# A nanobody against a Nitrospirota PCRF domain-containing protein

The nanobody covers a mostly helical surface on a PCRF domain-containing protein from Nitrospirota. Leucine, isoleucine and tryptophan side chains lie there among polar ones, with an aspartate toward one end and an arginine toward the other.

Target sequence: MTNEDNVASELLGEITTLLNRFPKVLEHRAAEIEATGKDPELASKLAKGADAMRDSGNLYITWARHFAGLSEGTSDAADDEDESGTFDV

Starting nanobody: QVQLVETGGGLVQPGGSLKLSCAASGSLFRNSAMGWYRQAPGKQRELVATMASSGITKSEDSVKGRFTISRDNAKNTVYLQMNSLKPEDTAVYYCNALQIGGGLLDYWGQGTQVTVSS

Co-folded model of the target and the binder:
Amino acid sequence: MTNEDNVASELLGEITTLLNRFPKVLEHRAAEIEATGKDPELASKLAKGADAMRDSGNLYITWARHFAGLSEGTSDAADDEDESGTFDV
Amino acid sequence: QVQLVETGGGLVQPGGSLKLSCAASGSLFRNSAMGWYRQAPGKQRELVATMASSGITKSEDSVKGRFTISRDNAKNTVYLQMNSLKPEDTAVYYCNALQIGGGLLDYWGQGTQVTVSS
């Protein structure tokens, strides 16, 4: 029996992991290419692409977390976010 | 050390306007999706509007057309311009910075009270 109330949150965790990894792969590849000196334009394009992917990923996760919380009816303190006092700086 | 500081809250009449500010460290500002959330008494905190470091914005439907998120990159500051305020907009407004780095990294300000009342 599947717990459908948790599917969005579980997917969010998997998506977050992949959104973190993919830009790093691009950055690593850009650094390898840059070290050869053979194609600085491609190295630059991949590095800039990694930044763009990271930026888009942050925005995606912000709204995905919001809608996952609405979907579960519990975007509150009982899950990944405590009551209003959880986020001190 | 406080990394996000909200200002600009206060008491305003229905139909009025306020502009909230959130000053962030430069590194946090450049690497995060910046956002405004609000929490009314007895309610869950809800997302209001976001801005990616690229400048792309998105707002919740309940505030579309009335609230505008903007920024000043030189000051590492995001703003929330709130127009046509209604009593249901009364809440503590929080600035948030979110980035992905080995997990979700959330940073929150202390909040600023907005009260819309005659």
């Amino acid at each position: 029996m599947t717990n459908e109330d948790n599917v969005a949150s579980e997917l969010l965790g998997e998506i977050t992991t992949l959104l973190n990894r993919f830009p790093k792969v691009l950055e690593h590849r850009a650094a390898e290419i840059e070290a050869t000196g053979k194609d600085p334009e491609l190295a630059s394009k991949l590095a800039k692409g990694a930044d763009a992917m990271r930026d888009s990923g942050n925005l995606y996760i912000t709204w995905a977390r919001h809608f996952a919380g609405l979907s579960e009816g519990t975007s509150d303190a009982a899950d990944d976010e405590d009551e209003s006092g959880t986020f001190d700086v | 050390q406080v990394q996000l500081v909200e200002t600009g809250g206060g008491l305003v009449q229905p139909g009025g306007s306020l502009k909230l500010s959130c000053a962030a460290s430069g590194s946090l500002f450049r690497n995060s999706a910046m956002g405004w959330y609000r929490q009314a008494p007895g309610k869950q905190r809800e997302l209001v509007a976001t801005m990616a470091s690229s400048g792309i914005t998105k707002s919740e439907d309940s505030v579309k057309g009335r609230f505008t998120i903007s920024r000043d990159n030189a000051k590492n500051t995001v703003y929330l311009q709130m127009n046509s305020l209604k009593p249901e907009d009364t809440a503590v407004y929080y600035c948030n910075a979110l980035q992905i780095g080995g997990g979700l990294l959330d940073y929150w300000g202390q909040g600023t009270q907005v009260t819309v009342s005659s």

All structures and binding outcomes described here are computed, and none is measured. Residues are numbered sequentially along each chain, not by an antibody scheme.

In the starting model, CDR1 meets target N58, and CDR2 covers target D55, L59, T62 and W63. CDR3 reaches from target T16 and N20 to I61 and R65, while the binder's framework residues L47 and E60 contact target W63 and H66. Each variant is made from and compared with the template, the best design so far. Replacements are always in the binder.

## The CDR3 side of the site

Variant 1 is N31H+T50P+D106R. In the template, the N31 backbone hydrogen-bonds to target N58, T50 touches target T62 and hydrogen-bonds to W63, and D106 forms a salt bridge with target R65. Predicted binding is much weaker, and no reliable pose emerges. Arginine may repel target R65, and proline removes a hydroxyl and may distort its strand, but these effects cannot be separated.

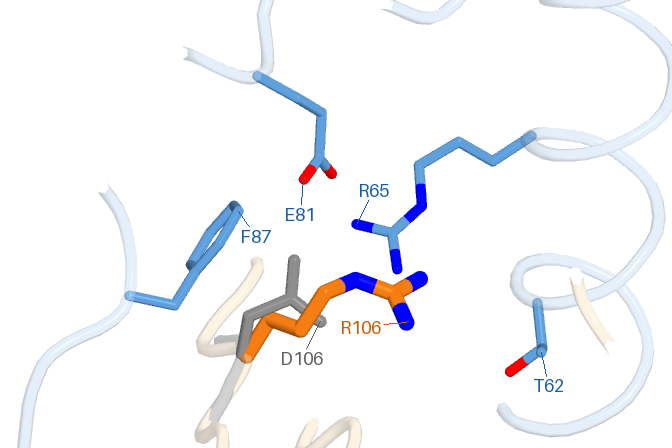
D106R is overlaid on the template pose, with the old side chain gray, the new one orange, and target T62, R65, E81 and F87 blue. Throughout, dashed lines are the polar contacts of just the one model drawn; only those that persist from model to model count as bonds in the text.

Variant 2, A52L+I100L+G101R, alters CDR2 and CDR3. A52 rests on target L59 and G101 grazes target N20, while I100 lies against target T16, L19, N20, G57 and I61 and bonds through its backbone to N58. The modelled interaction gets far weaker. With the binder's placement uncertain, crowding at the two formerly small positions is only a possible cause.

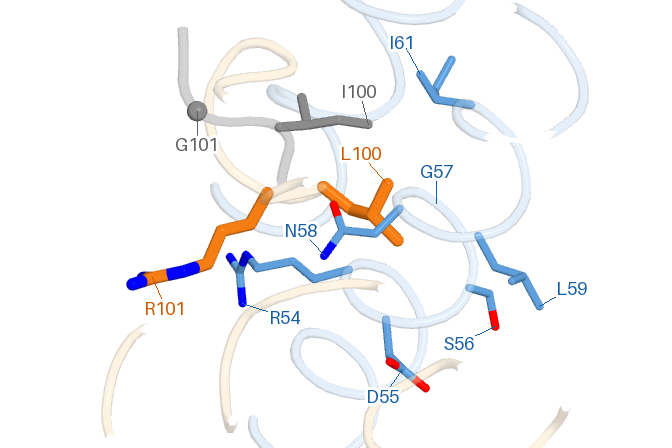
I100L and G101R are superimposed on the template pose near target R54, G57, N58 and I61.

Variant 3 makes the single replacement D106Y, at the aspartate paired with target R65. It scores below the template and has no dependable pose. Tyrosine cannot form a salt bridge, which suggests that this template draws some support from the charge pair.

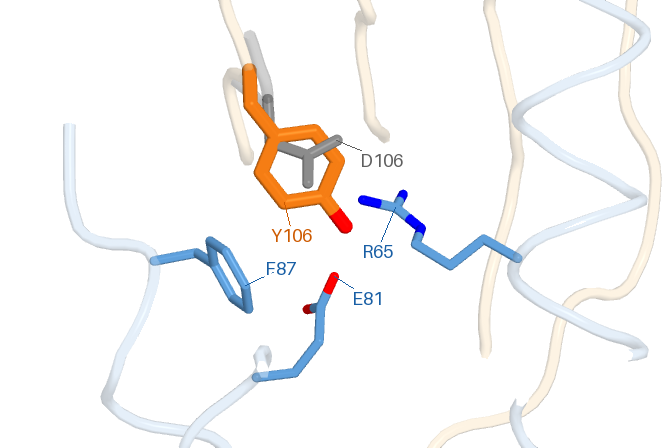
D106Y is overlaid on the template pose beside target R65, E81 and F87.

## CDR2 and its neighbors along target D55 to W63

In variant 4, S53I replaces a serine that hydrogen-bonds to target D55 through both backbone and side chain. The change is computed to be strongly unfavorable, leaving the complex poorly defined. Isoleucine has no hydroxyl, and in these surroundings its added bulk apparently does not repay the lost bond.

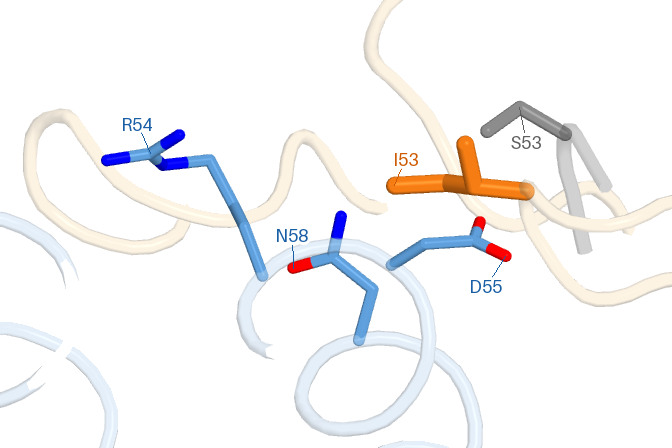
S53I is placed on the template pose with target R54, D55 and N58.

Variant 5 combines N31P+S53D+L104Q. N31 and S53 hydrogen-bond to target N58 and D55, respectively, and L104 lies against target T16 and I61. The set is expected to reduce affinity, and its contacts cannot be assigned. Plausible costs include a carboxylate beside target D55, a constrained CDR1 backbone and a polar amide against target I61.

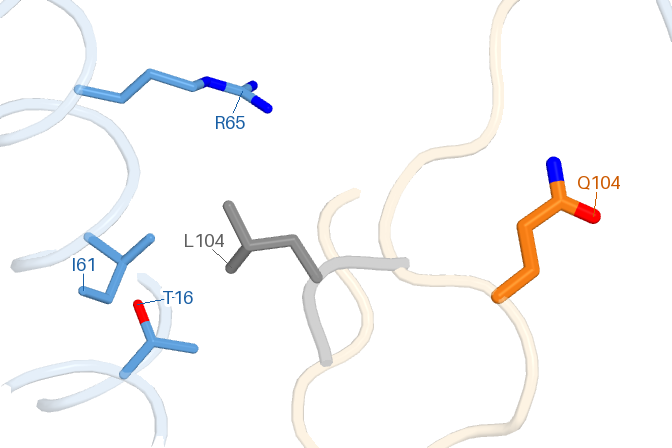
L104Q is overlaid on the template pose near target T16, I61 and R65.

Variant 6 carries T50D+G102A+L104M. T50 sits on target T62 and W63, G102 brushes target N20, and L104 covers target T16 and I61. It scores far below the template, with no well-defined binding mode. Burying a charge next to target W63 could be costly, although the CDR3 replacements may contribute.

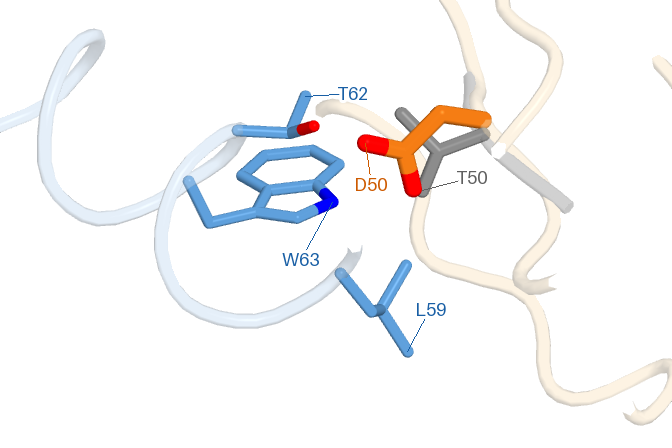
T50D is set into the template pose among target L59, T62 and W63.

Variant 7, A52Y+Q99A+D106E, changes the alanine on target L59, a glutamine in marginal contact with target N58, and the partner of target R65. Predicted binding is far weaker and the pose is uncertain. Glutamate keeps the charge and Q99 makes little contact, so the large ring at binder position 52 is the likeliest cause.

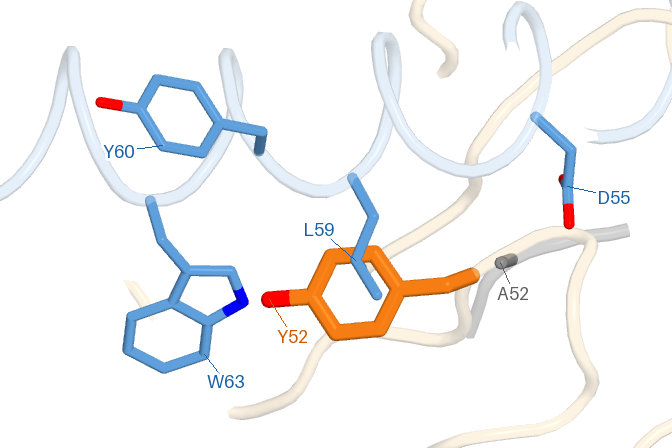
A52Y is superimposed on the template pose with target D55, L59, Y60 and W63.

Variant 8 changes only that alanine against target L59, as A52H. The modelled interaction gets much weaker, and the binder cannot be placed reliably. This isolates the position and suggests that the space beside target L59 fits a methyl group but not a ring.

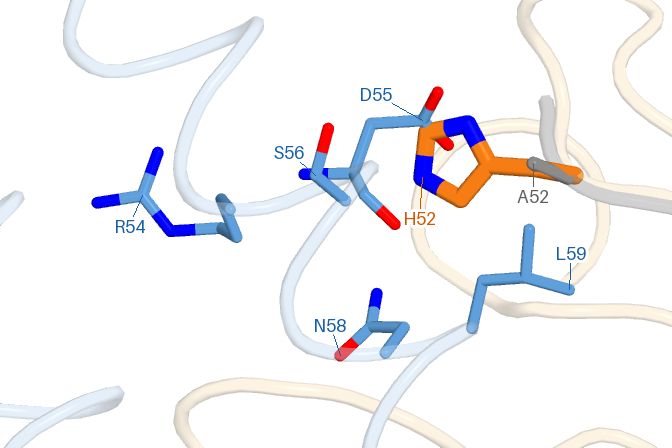
A52H is overlaid on the template pose near target D55, N58 and L59.

Variant 9 is S54D, at the second serine whose backbone and side chain both hydrogen-bond to target D55. The replacement is computed to be unfavorable. No trustworthy pose results, but exchanging a hydrogen-bond donor for a negative charge probably sets up repulsion with target D55.

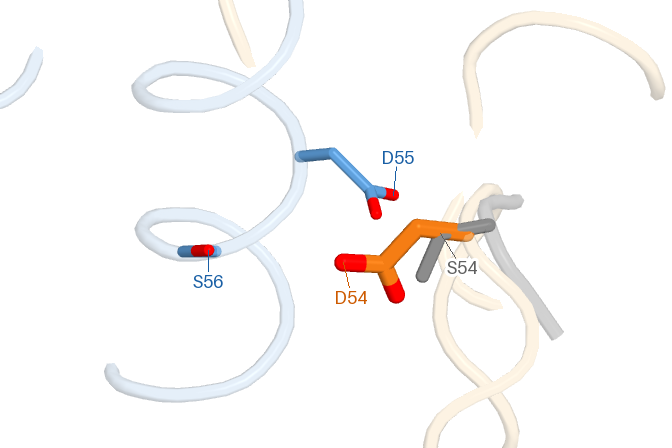
S54D is placed on the template pose beside target D55 and S56.

Variant 10 is F29S+A52N+K58L. F29 has no consistent target contact, A52 touches target L59, and binder K58 lies along target W63. Predicted binding is weaker, with the new contacts unresolved. The result again fits limited room at binder position 52, though losing F29 might also loosen CDR1.

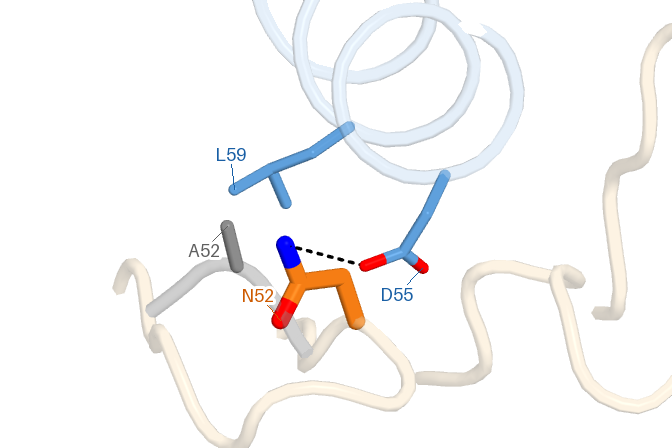
A52N is shown with target D55 and L59.

## The center, around target N58 and I61

Variant 11, S32G, removes a CDR1 side chain that only skims target N58. It is expected to reduce affinity sharply and yields no reliable pose. So slight a contact does not explain the result; glycine may make the loop too flexible.

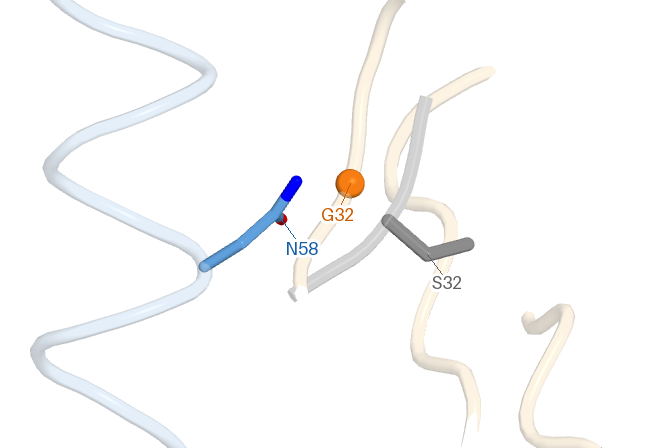
S32G is overlaid on the template pose next to target N58.

Variant 12, still built on the starting design, introduces L98F where leucine contacts target N58 and I61. The modelled interaction gets stronger, and this variant becomes the template. F98 keeps both contacts and also reaches target R65, while binder T50 loses its contact with target T62. The broader ring probably covers this stretch of helix more fully.

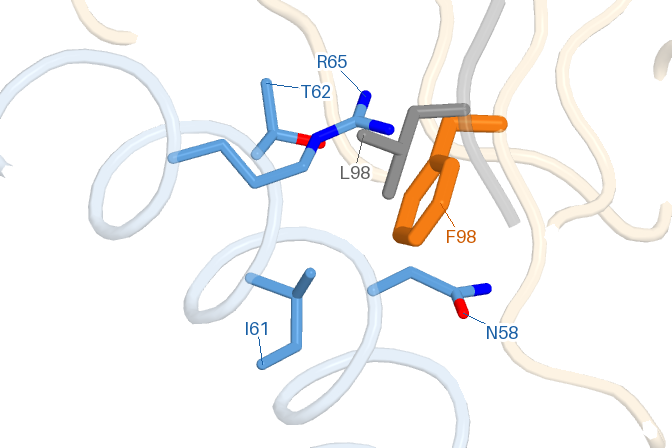
L98F is shown among target N58, I61, T62 and R65.

## CDR3 near target N20 and the loops across the helix

Variant 13 is T50I+I100T+G102A. T50 touches and hydrogen-bonds to target W63, I100 contacts target N20, G57, N58 and I61, and G102 lightly meets target N20. Predicted binding is much weaker, and the pose is undetermined. Losing a hydroxyl at binder position 50 and nonpolar surface at 100 could both matter, as could reduced backbone freedom at 102.

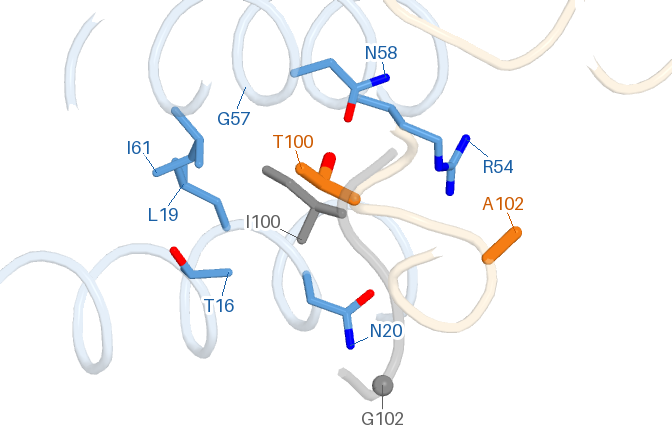
I100T and G102A are superimposed on the template pose near target T16, L19, N20, N58 and I61.

Variant 14 brings together K58V+F98Y+G101Y. Binder K58 rests on target W63, F98 covers target N58, I61 and R65, and the G101 backbone hydrogen-bonds to target N20. The variant scores below the template, and the pose shifts. V58 still touches target W63, but Y98 keeps only target I61 and R65. Y101 trades the backbone bond for packing against target L19, N20, R54 and N58, and binder E60 loses its contacts with target W63 and H66. The new packing may come at the price of moving the framework off its site.

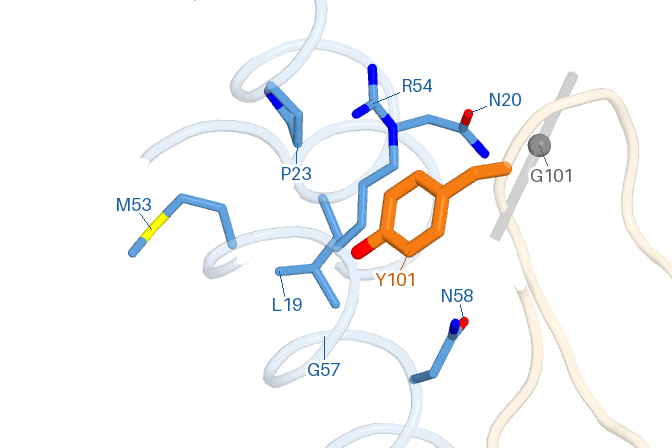
G101Y is shown with target L19, N20, R54 and N58.

Variant 15 is A33L+S53I+K58M. A33 touches target N58, S53 hydrogen-bonds to target D55, and binder K58 lies on target W63. The combination is computed to be favorable and is carried forward alongside L98F. L33 spans target N58, L59 and T62, and M58 touches target L59 and W63. I53 loses the side-chain bond to target D55 but keeps the backbone bond and packs against that residue. Because S53I alone is strongly unfavorable in the starting model, the added nonpolar contact from L33, M58 or the inherited F98 probably compensates.

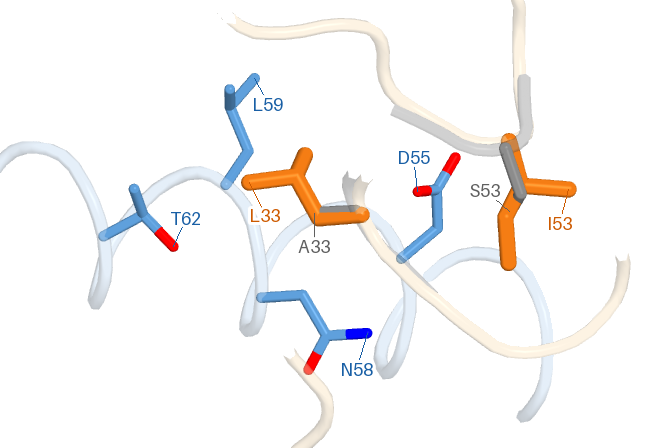
A33L and S53I are shown with target D55, N58, L59 and T62, with the earlier binder overlaid on the new pose.

Variant 16 is I100L+G101N+D106Y. In the template, I100 touches target N20 and I61, the backbones of I100 and G101 bond to target N58 and N20, respectively, and D106 pairs with target R65. The set is expected to enhance affinity and is retained. L100 keeps its backbone bond and lies against target T16, L19 and N20. N101 only grazes target N20, whose hydrogen bond passes to the G102 backbone. Y106 hydrogen-bonds to target R65, and binder L104 takes over from F98 in packing against that arginine. I100L and D106Y each appear earlier in lower-scoring variants, so the gain may depend on a joint adjustment of CDR3 or on the altered template.

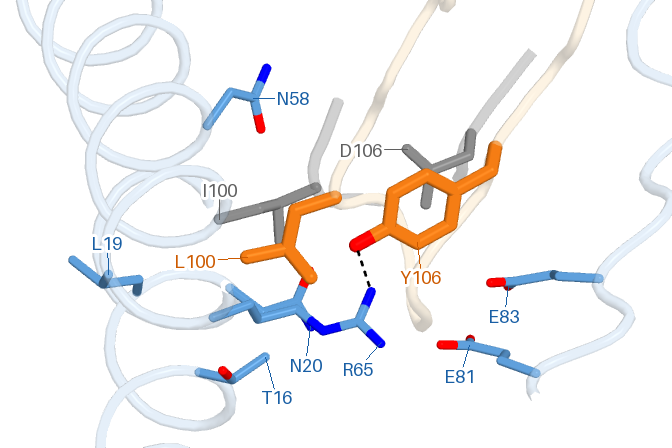
I100L and D106Y are shown with target T16, L19, N20, N58 and R65.

## The whole interface

The best design is variant 16, which carries A33L+S53I+K58M+L98F+I100L+G101N+D106Y relative to the start.

Final nanobody: QVQLVETGGGLVQPGGSLKLSCAASGSLFRNSLMGWYRQAPGKQRELVATMAISGITMSEDSVKGRFTISRDNAKNTVYLQMNSLKPEDTAVYYCNAFQLNGGLLYYWGQGTQVTVSS

Its predicted binding is much stronger than that of the starting design, and its interface is modelled with confidence. In this model, binder M58 retains only target W63 as a partner. The binder also meets a target loop, with Q99 and Y107 against target F87 and Q1 against target V89.

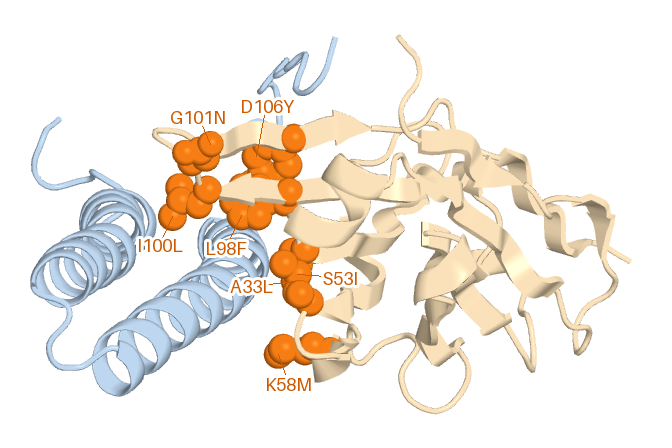
The final complex is shown with the target pale blue, the binder pale orange and the side chains that differ from the start as orange spheres.

The predictions favor a binder that covers the target helix from N58 to W63 with nonpolar side chains. Phenylalanine at binder position 98 is the only individually isolated gain, while L33 and M58 are supported as part of a group. Toward target T16 and L19, the best model places leucine at binder position 100.

Polar contacts frame this core: binder S54 and the backbone of position 53 bond to target D55, T50 to target W63, E60 to target H66, and the CDR3 backbone to target N58 and N20. Binder L47 adds framework packing. Target R65 takes a polar partner at binder position 106, either aspartate or, in the final context, tyrosine.

The predictions argue against enlarging binder A52, putting glycine at 32 or placing an acid opposite target D55. Replacing binder T50 and putting a bulky residue at 101 also look unfavorable, though only combinations test them. S53I and D106Y are favored only in company with other replacements, so neither should be expected to help alone.